User: Which surface of this bacterial PF10004 family protein does my 89-residue minibinder cover?

Target: MLSYNAKFEELNTLISDWKWSELKYGLCREYISIKDVISYANEILSNDVPYMEIIIQLLIADDEEVDDILEKLVSCEESPSEDNIKSKWIFAFIYHAFTYSKDKIFDIIEDVYEEFDYTEEISNLVPYMPCEDSLPLEDRLKRYIEQNRNIWC

Starting binder: SKTPEEIEEEKAERDRAFLRLLQELLEELQEKYENGGDKENVKDAARALIELAKQALASVDKEKYPSLYYAVDDFLSEVQEFLEEVEND

Predicted complex (target, then binder):
């Protein structure tokens, strides 16, 4: 369980265009709440979005109905791979920490590394890990942020 | 190839279909509320319907399609009254 708390409204400000499968993953991992899912549904209904009839059901859903409705939405979209879903959440937490908790960011990165099963994707950002890269740790972090902003933002 | 008039008529048909969808959703929301639905969720949904209705109203040319314009305006008022009812309950 990840100990770092990031408000979803702050994550959504930094990284937009969340897919339903990504939100379902976050809900299952308790990164976000049912209220966050409903708030996102409310936010995106201001446009001509696909599957609007299903999305609106989230706005009036009982907590017990949310999982079934999310599964319907996930089945209707082109879902990213599980690895891409994880990569987006990893970046979301690190970018949020870079923005709001920079003085603690390497402690937070260690927690993210552990949460995502010691993924090699960010092992070069973890202070206690050996690294072949000659760049200082903070420069490796800046490079990671720049590269992933191009992917996710 | 479609004339400008045909393009306008197709847009109006889509706006009418959208209004019908919003009306059905308000009916569902009202039923959920009457059956003990969570008041905060109902208010959030009503606010979303209000925003969608405002977008639809801005999309409709009042001079060319006055009946549709006033139908969307009436729906907007209906949702606003419903939201007030829920807020005052």
């Amino acid at each position: 369980m990840l100990s770092y708390n990031a408000k979803f409204e702050e994550l959504n400000t930094l990284i937009s265009d969340w897919k339903w499968s990504e939100l379902k993953y976050g809900l299952c991992r308790e990164y976000i709440s049912i209220k966050d899912v409903i708030s996102y549904a409310n936010e995106i209904l201001s446009n001509d979005v696909p599957y609007m009839e299903i999305i609106i059901q989230l706005l009036i859903a009982d907590d017990e109905e949310v999982d079934d409705i999310l599964e319907k939405l996930v089945s209707c979209e082109e879902s990213p791979s599980e690895d891409n879903i994880k990569s987006k959440w990893i970046f979301a937490f690190i970018y949020h920490a870079f923005t709001y908790s920079k003085d603690k960011i390497f402690d937070i990165i260690e927690d993210v590394y552990e949460e995502f099963d010691y993924t090699e994707e960010i092992s070069n950002l973890v202070p206690y890990m050996p690294c072949e890269d000659s760049l200082p740790l903070e420069d490796r972090l800046k490079r990671y942020i720049e590269q992933n902003r191009n992917i996710w933002c | 190839s479609k004339t400008p008039e045909e393009i306008e008529e197709e847009k109006a048909e889509r706006d009418r279909a959208f209004l019908r969808l919003l009306q059905e959703l308000l009916e569902e929301l009202q039923e959920k509320y009457e059956n003990g639905g969570d008041k905060e969720n109902v208010k959030d949904a009503a606010r979303a319907l209000i925003e969608l209705a405002k977008q639809a109203l801005a999309s409709v040319d009042k001079e060319k399609y006055p009946s549709l314009y006033y139908a969307v305006d009436d729906f907007l008022s209906e949702v606003q009254e419903f939201l007030e009812e829920v807020e005052n309950d």

Model: Two binder helices cover a mostly helical patch, where the target's hydrophobic L45, M52, I56 and I60 lie alongside its acidic E53 and E65. All structures and binding changes here are computed predictions, not observations.

User: Binder K32, in helix 1, forms a salt bridge with target E65. Is K32E a help, a hindrance, or neither?

Model: A predicted hindrance, so the starting design remains our baseline. No reliable pose emerges. Reversing the charge probably turns attraction to the target's E65 into repulsion.

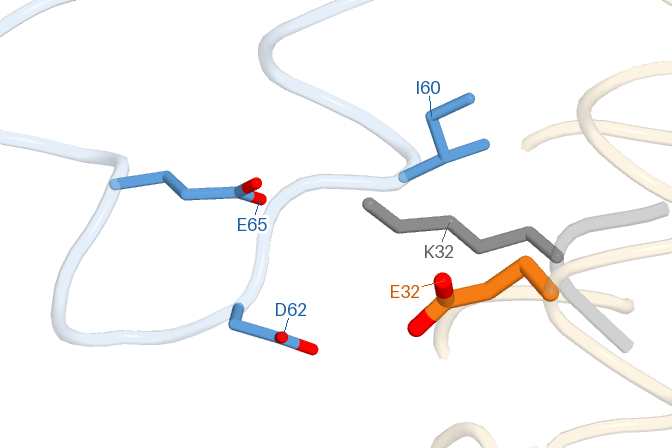
K32E near target I60, D62 and E65, with the old side chain gray, the new one orange and target residues blue. Only one of the repeated predictions is pictured each time, with dashes for its possible hydrogen bonds; the discussion ignores those that don't recur across predictions.

User: E28 in binder helix 1 rests against target I60. Would E28L improve on the baseline?

Model: No, it is predicted to be a lateral change. Leucine keeps that contact, and binder K32 gains a salt bridge with target D62, to no evident benefit. Ties leave the baseline unchanged.

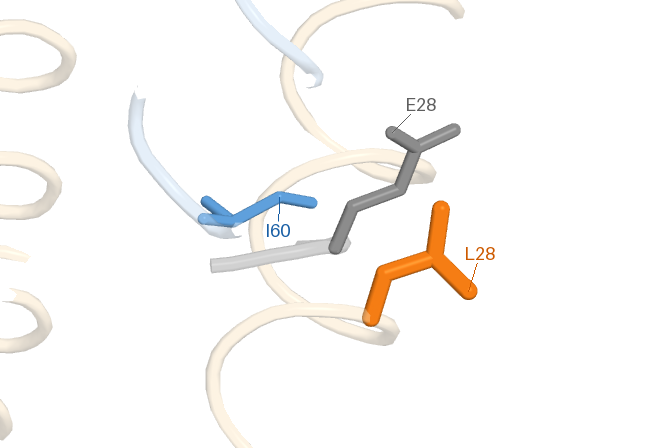
E28L beside target I60.

User: A45 in binder helix 2 also touches target I60. Does binding survive A45L intact?

Model: No, predicted binding weakens. The variant cannot be placed with confidence; perhaps leucine fits poorly where alanine's methyl sits.

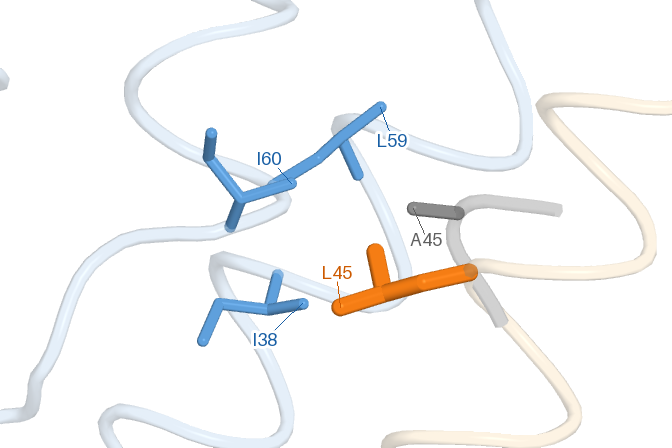
A45L with target I38, L59 and I60.

User: What is your verdict on E28Q, back at the binder glutamate touching target I60?

Model: Neither help nor hindrance, as modelled. Glutamine keeps the contact, as leucine does, suggesting that the negative charge is dispensable.

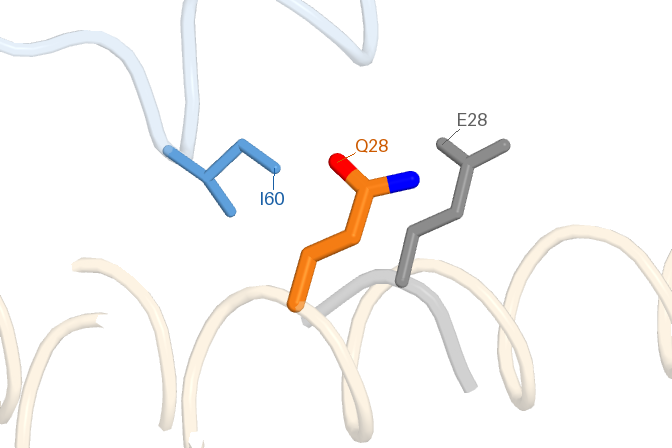
E28Q beside target I60.

User: Binder D44, in helix 2, has no consistent target contact. Would D44E be an improvement?

Model: No, expected binding is about the same. The longer acid finds no steady partner either.

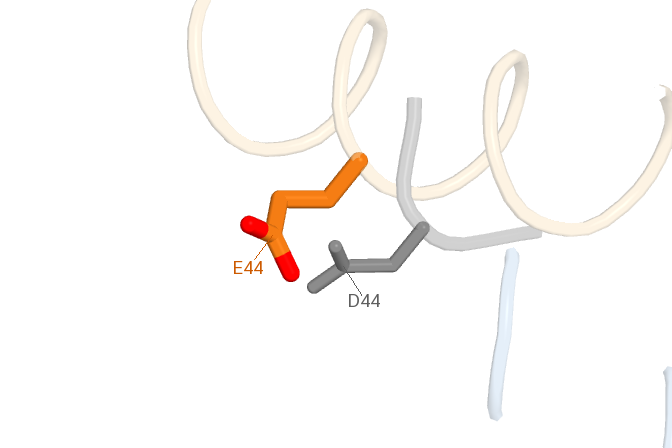
D44E, with no target residue close enough to draw.

User: Does binding hold up when A45W replaces the binder alanine lying against target I60?

Model: No, it is predicted to weaken. There is no trustworthy pose to inspect, but the large indole ring plausibly crowds the interface.

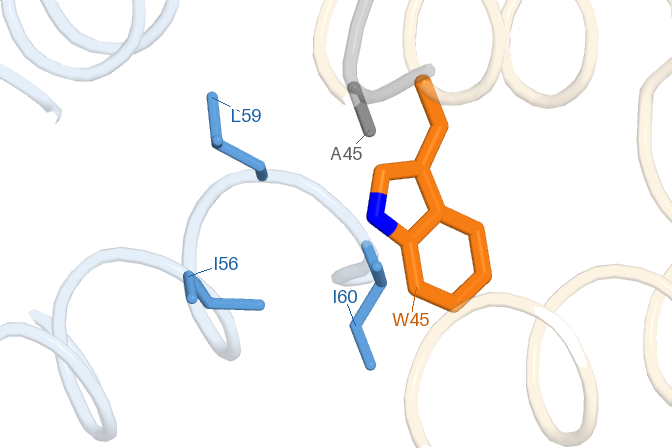
A45W with target I56, L59 and I60.

User: Binder P4, early in helix 1, lacks a steady target contact. Does P4K help or hinder?

Model: Neither, really, in the prediction. Lysine also makes no lasting contact, probably because it sits too far away.

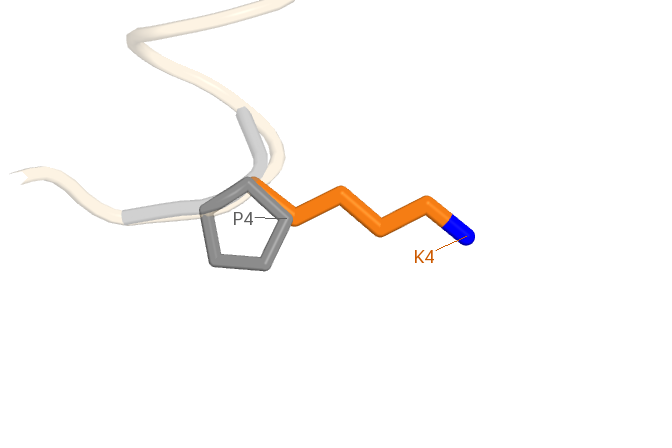
P4K, with the old binder laid onto the new pose and no target residue close enough to draw.

User: Binder A48, in helix 2, just grazes target N42 and L59. Would swapping to A48R improve things?

Model: Yes, a large predicted improvement, and this variant becomes the baseline. Arginine lies against target I38, N42 and L59 and hydrogen-bonds to the L59 backbone. Its long chain seems to fill space alanine cannot reach while delivering a polar tip. Elsewhere, binder R14 meets target N47, binder D15 hydrogen-bonds to that same asparagine, and binder L21 reaches target M52.

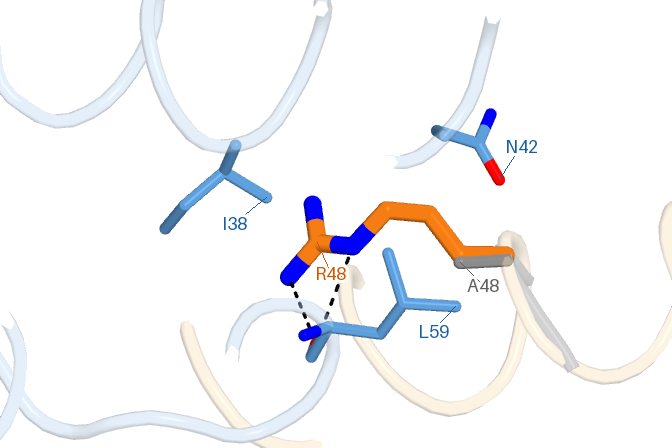
A48R with target I38, N42 and L59, the old binder laid onto the new pose.

User: A17 in binder helix 1 has no stable target contact. Does binding survive A17Y?

Model: Yes, and it is predicted to improve, so Y17 joins R48 in the baseline. Tyrosine touches target M52 and E53 and hydrogen-bonds to the latter. A ring bearing a hydroxyl likely suits this pairing of hydrophobic and acidic neighbours.

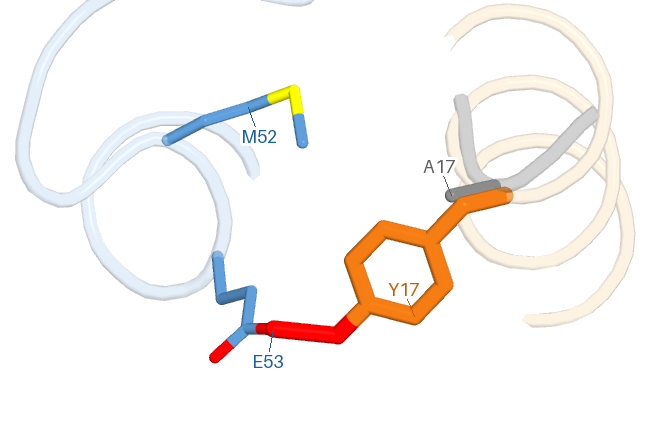
A17Y with target M52 and E53.

User: How do you judge A45I, at the binder alanine facing target I60?

Model: Neither a help nor a hindrance to computed binding. The pose shifts, and isoleucine meets target L59 instead. Gains and losses elsewhere may cancel: binder F18, for instance, picks up target S46 but leaves target L45.

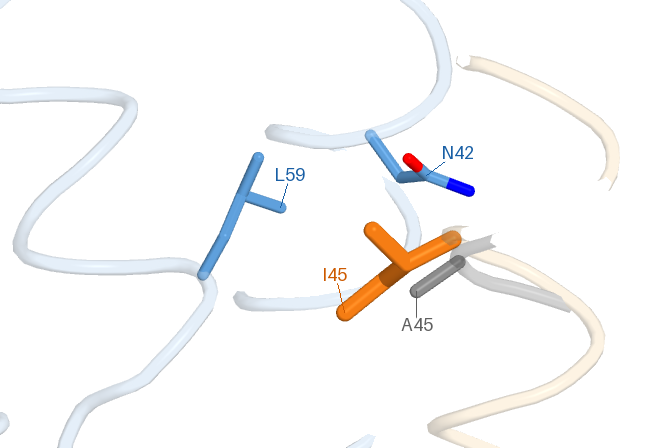
A45I with target N42 and L59, the old binder laid onto the new pose.

User: Binder D15, in helix 1, hydrogen-bonds to target N47. Would D15Y beat the baseline?

Model: No, the prediction is a sideways move. Tyrosine leans on that asparagine without the hydrogen bond, while binder E51 gains one to target N42, possibly an even trade.

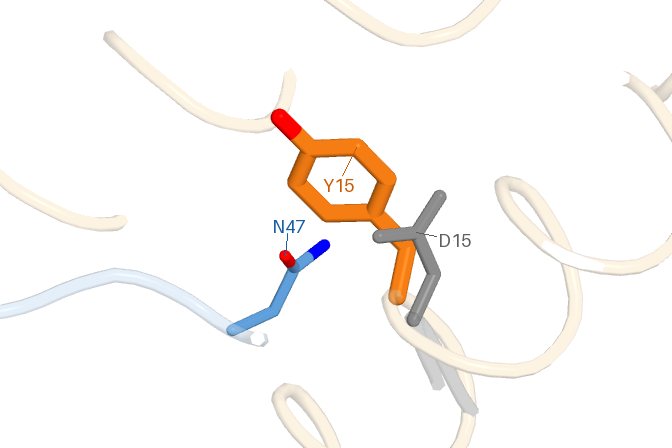
D15Y beside target N47.

User: Does binding stay intact with A45M, where the binder's alanine meets target I60?

Model: No, predicted binding weakens sharply. Methionine still touches target I60, but binder L29 loses its contact there, binder K32 its salt bridge with target E65, and binder R48 its contact with target I38. The longer chain may pry its neighbours loose, despite added contacts from binder L21 and E28.

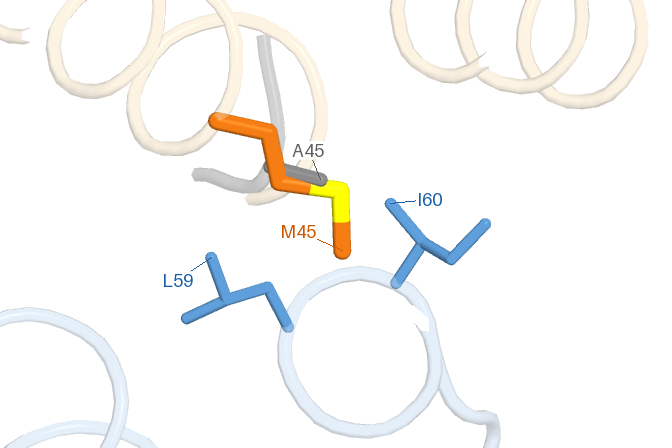
A45M with target L59 and I60.

User: And your verdict on A45S, at that same contact with target I60?

Model: Neither better nor worse, as predicted. Serine is apparently small enough to preserve the contact. It adds a hydrogen bond to the backbone of target L59, which may only repay the cost of stripping water from its hydroxyl.

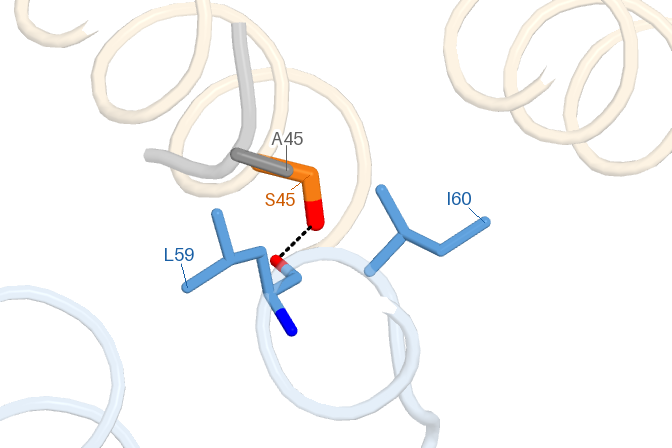
A45S with target L59 and I60.

User: F18 in binder helix 1 sits against target L45, N47 and M52. Would F18M be a step up?

Model: No, modelled binding stays level. Methionine retains target L45 and M52, suggesting that a flexible hydrophobic chain can stand in for the ring.

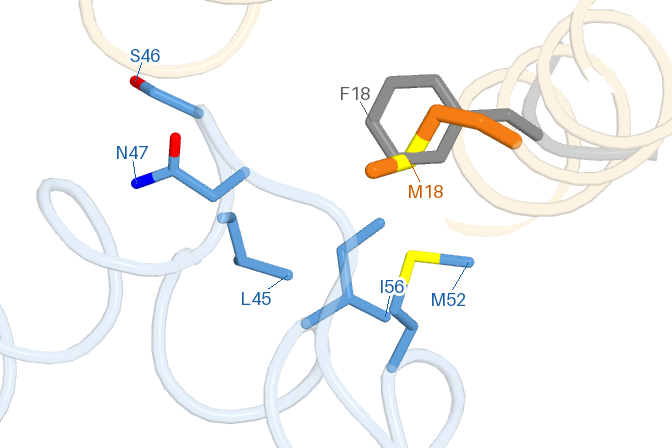
F18M with target L45, S46, N47, M52 and I56.

User: With Y17 and R48 in the baseline, binder A45 still touches target I60. Does binding survive A45L in this setting?

Model: No, it is predicted to be far weaker. Leucine contacts target N42 and L59, while binder L25 and L29 both come off target I60. Equally large isoleucine is tolerated, so shape probably matters: leucine branches farther from the backbone.

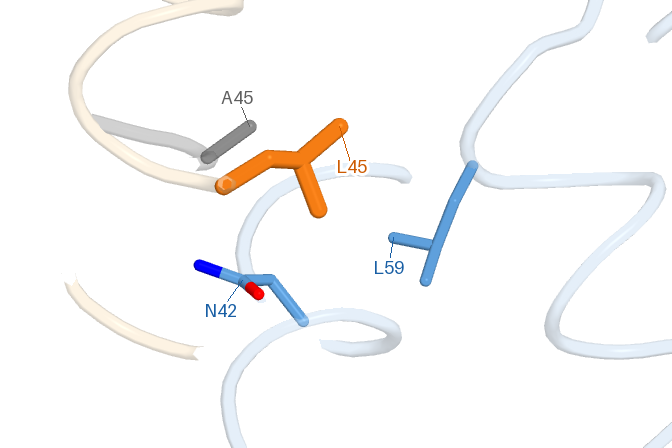
A45L with target N42 and L59, the old binder laid onto the new pose.

User: Binder R14, in helix 1, rests on target N47. Is the R14F mutation a help or a hindrance?

Model: Neither, by prediction. The ring reaches target D48 and M52, but losses may offset this, including binder D15's hydrogen bond to target N47 and binder Y17's contact with target M52.

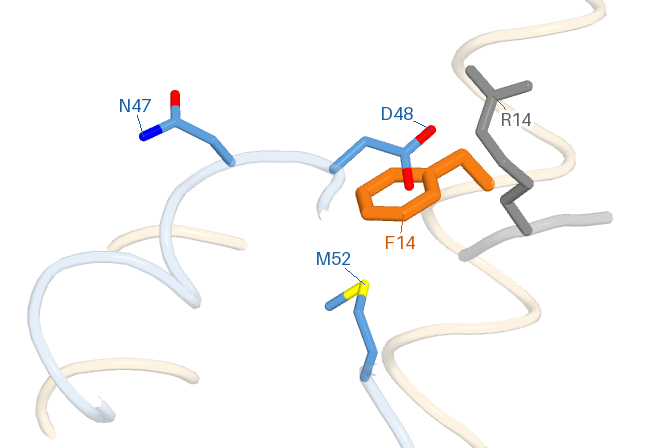
R14F with target N47, D48 and M52.

User: L52 in binder helix 2 nestles against target L45 and L59. Would L52Q improve on the baseline?

Model: Yes, a large predicted improvement, and the mutation is kept. Glutamine still touches target L45 and hydrogen-bonds to both the backbone and side chain of target N42. Its amide likely satisfies polar groups that leucine cannot. Binder F18 also gains target S46 and I56, and binder L25 gains target L59, though binder L21 leaves target E53.

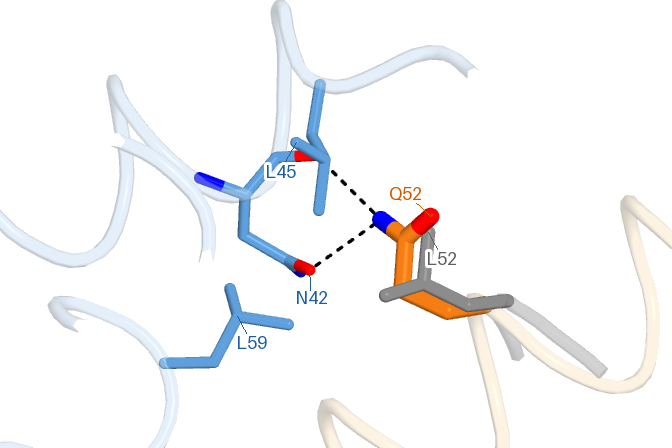
L52Q with target N42, L45 and L59.

User: Which variant ranks highest overall?

Model: The one combining A17Y, A48R and L52Q. It has a confidently modelled interface and is predicted to bind far better than the start.

Its sequence: SKTPEEIEEEKAERDRYFLRLLQELLEELQEKYENGGDKENVKDAARRLIEQAKQALASVDKEKYPSLYYAVDDFLSEVQEFLEEVEND

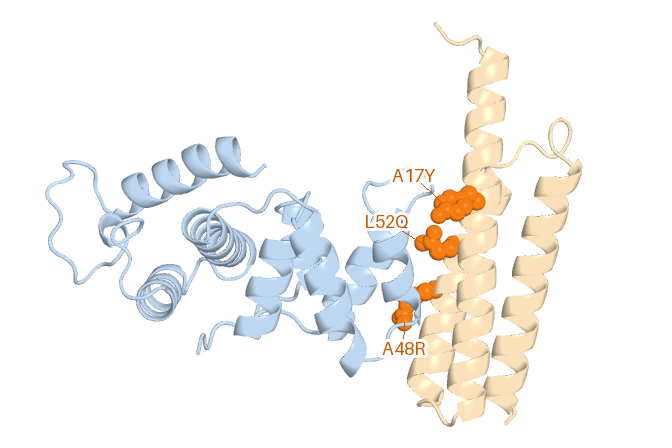
The whole final complex, with the target pale blue, the binder pale orange and side chains that differ from the start as orange spheres.

User: What does this target want from a binder?

Model: The predictions favor a hydrophobic centre bordered by side chains that both pack and hydrogen-bond. Binder F18, L21, L22, L25 and L29 cover target L45, M52, I56, L59 and I60, with methionine also acceptable at binder position 18. Around them, the favored binder residues are arginine at 48 for the backbone of target L59, glutamine at 52 for target N42, tyrosine at 17 for target M52 and E53, and lysine at 32 for target D62 and E65.

The mutations tried at binder positions 4, 14, 15, 28 and 44 make little predicted difference. The predictions argue against glutamate at binder position 32, and against leucine, methionine or tryptophan at binder position 45, where alanine and serine fit and isoleucine is tolerated with a shifted pose.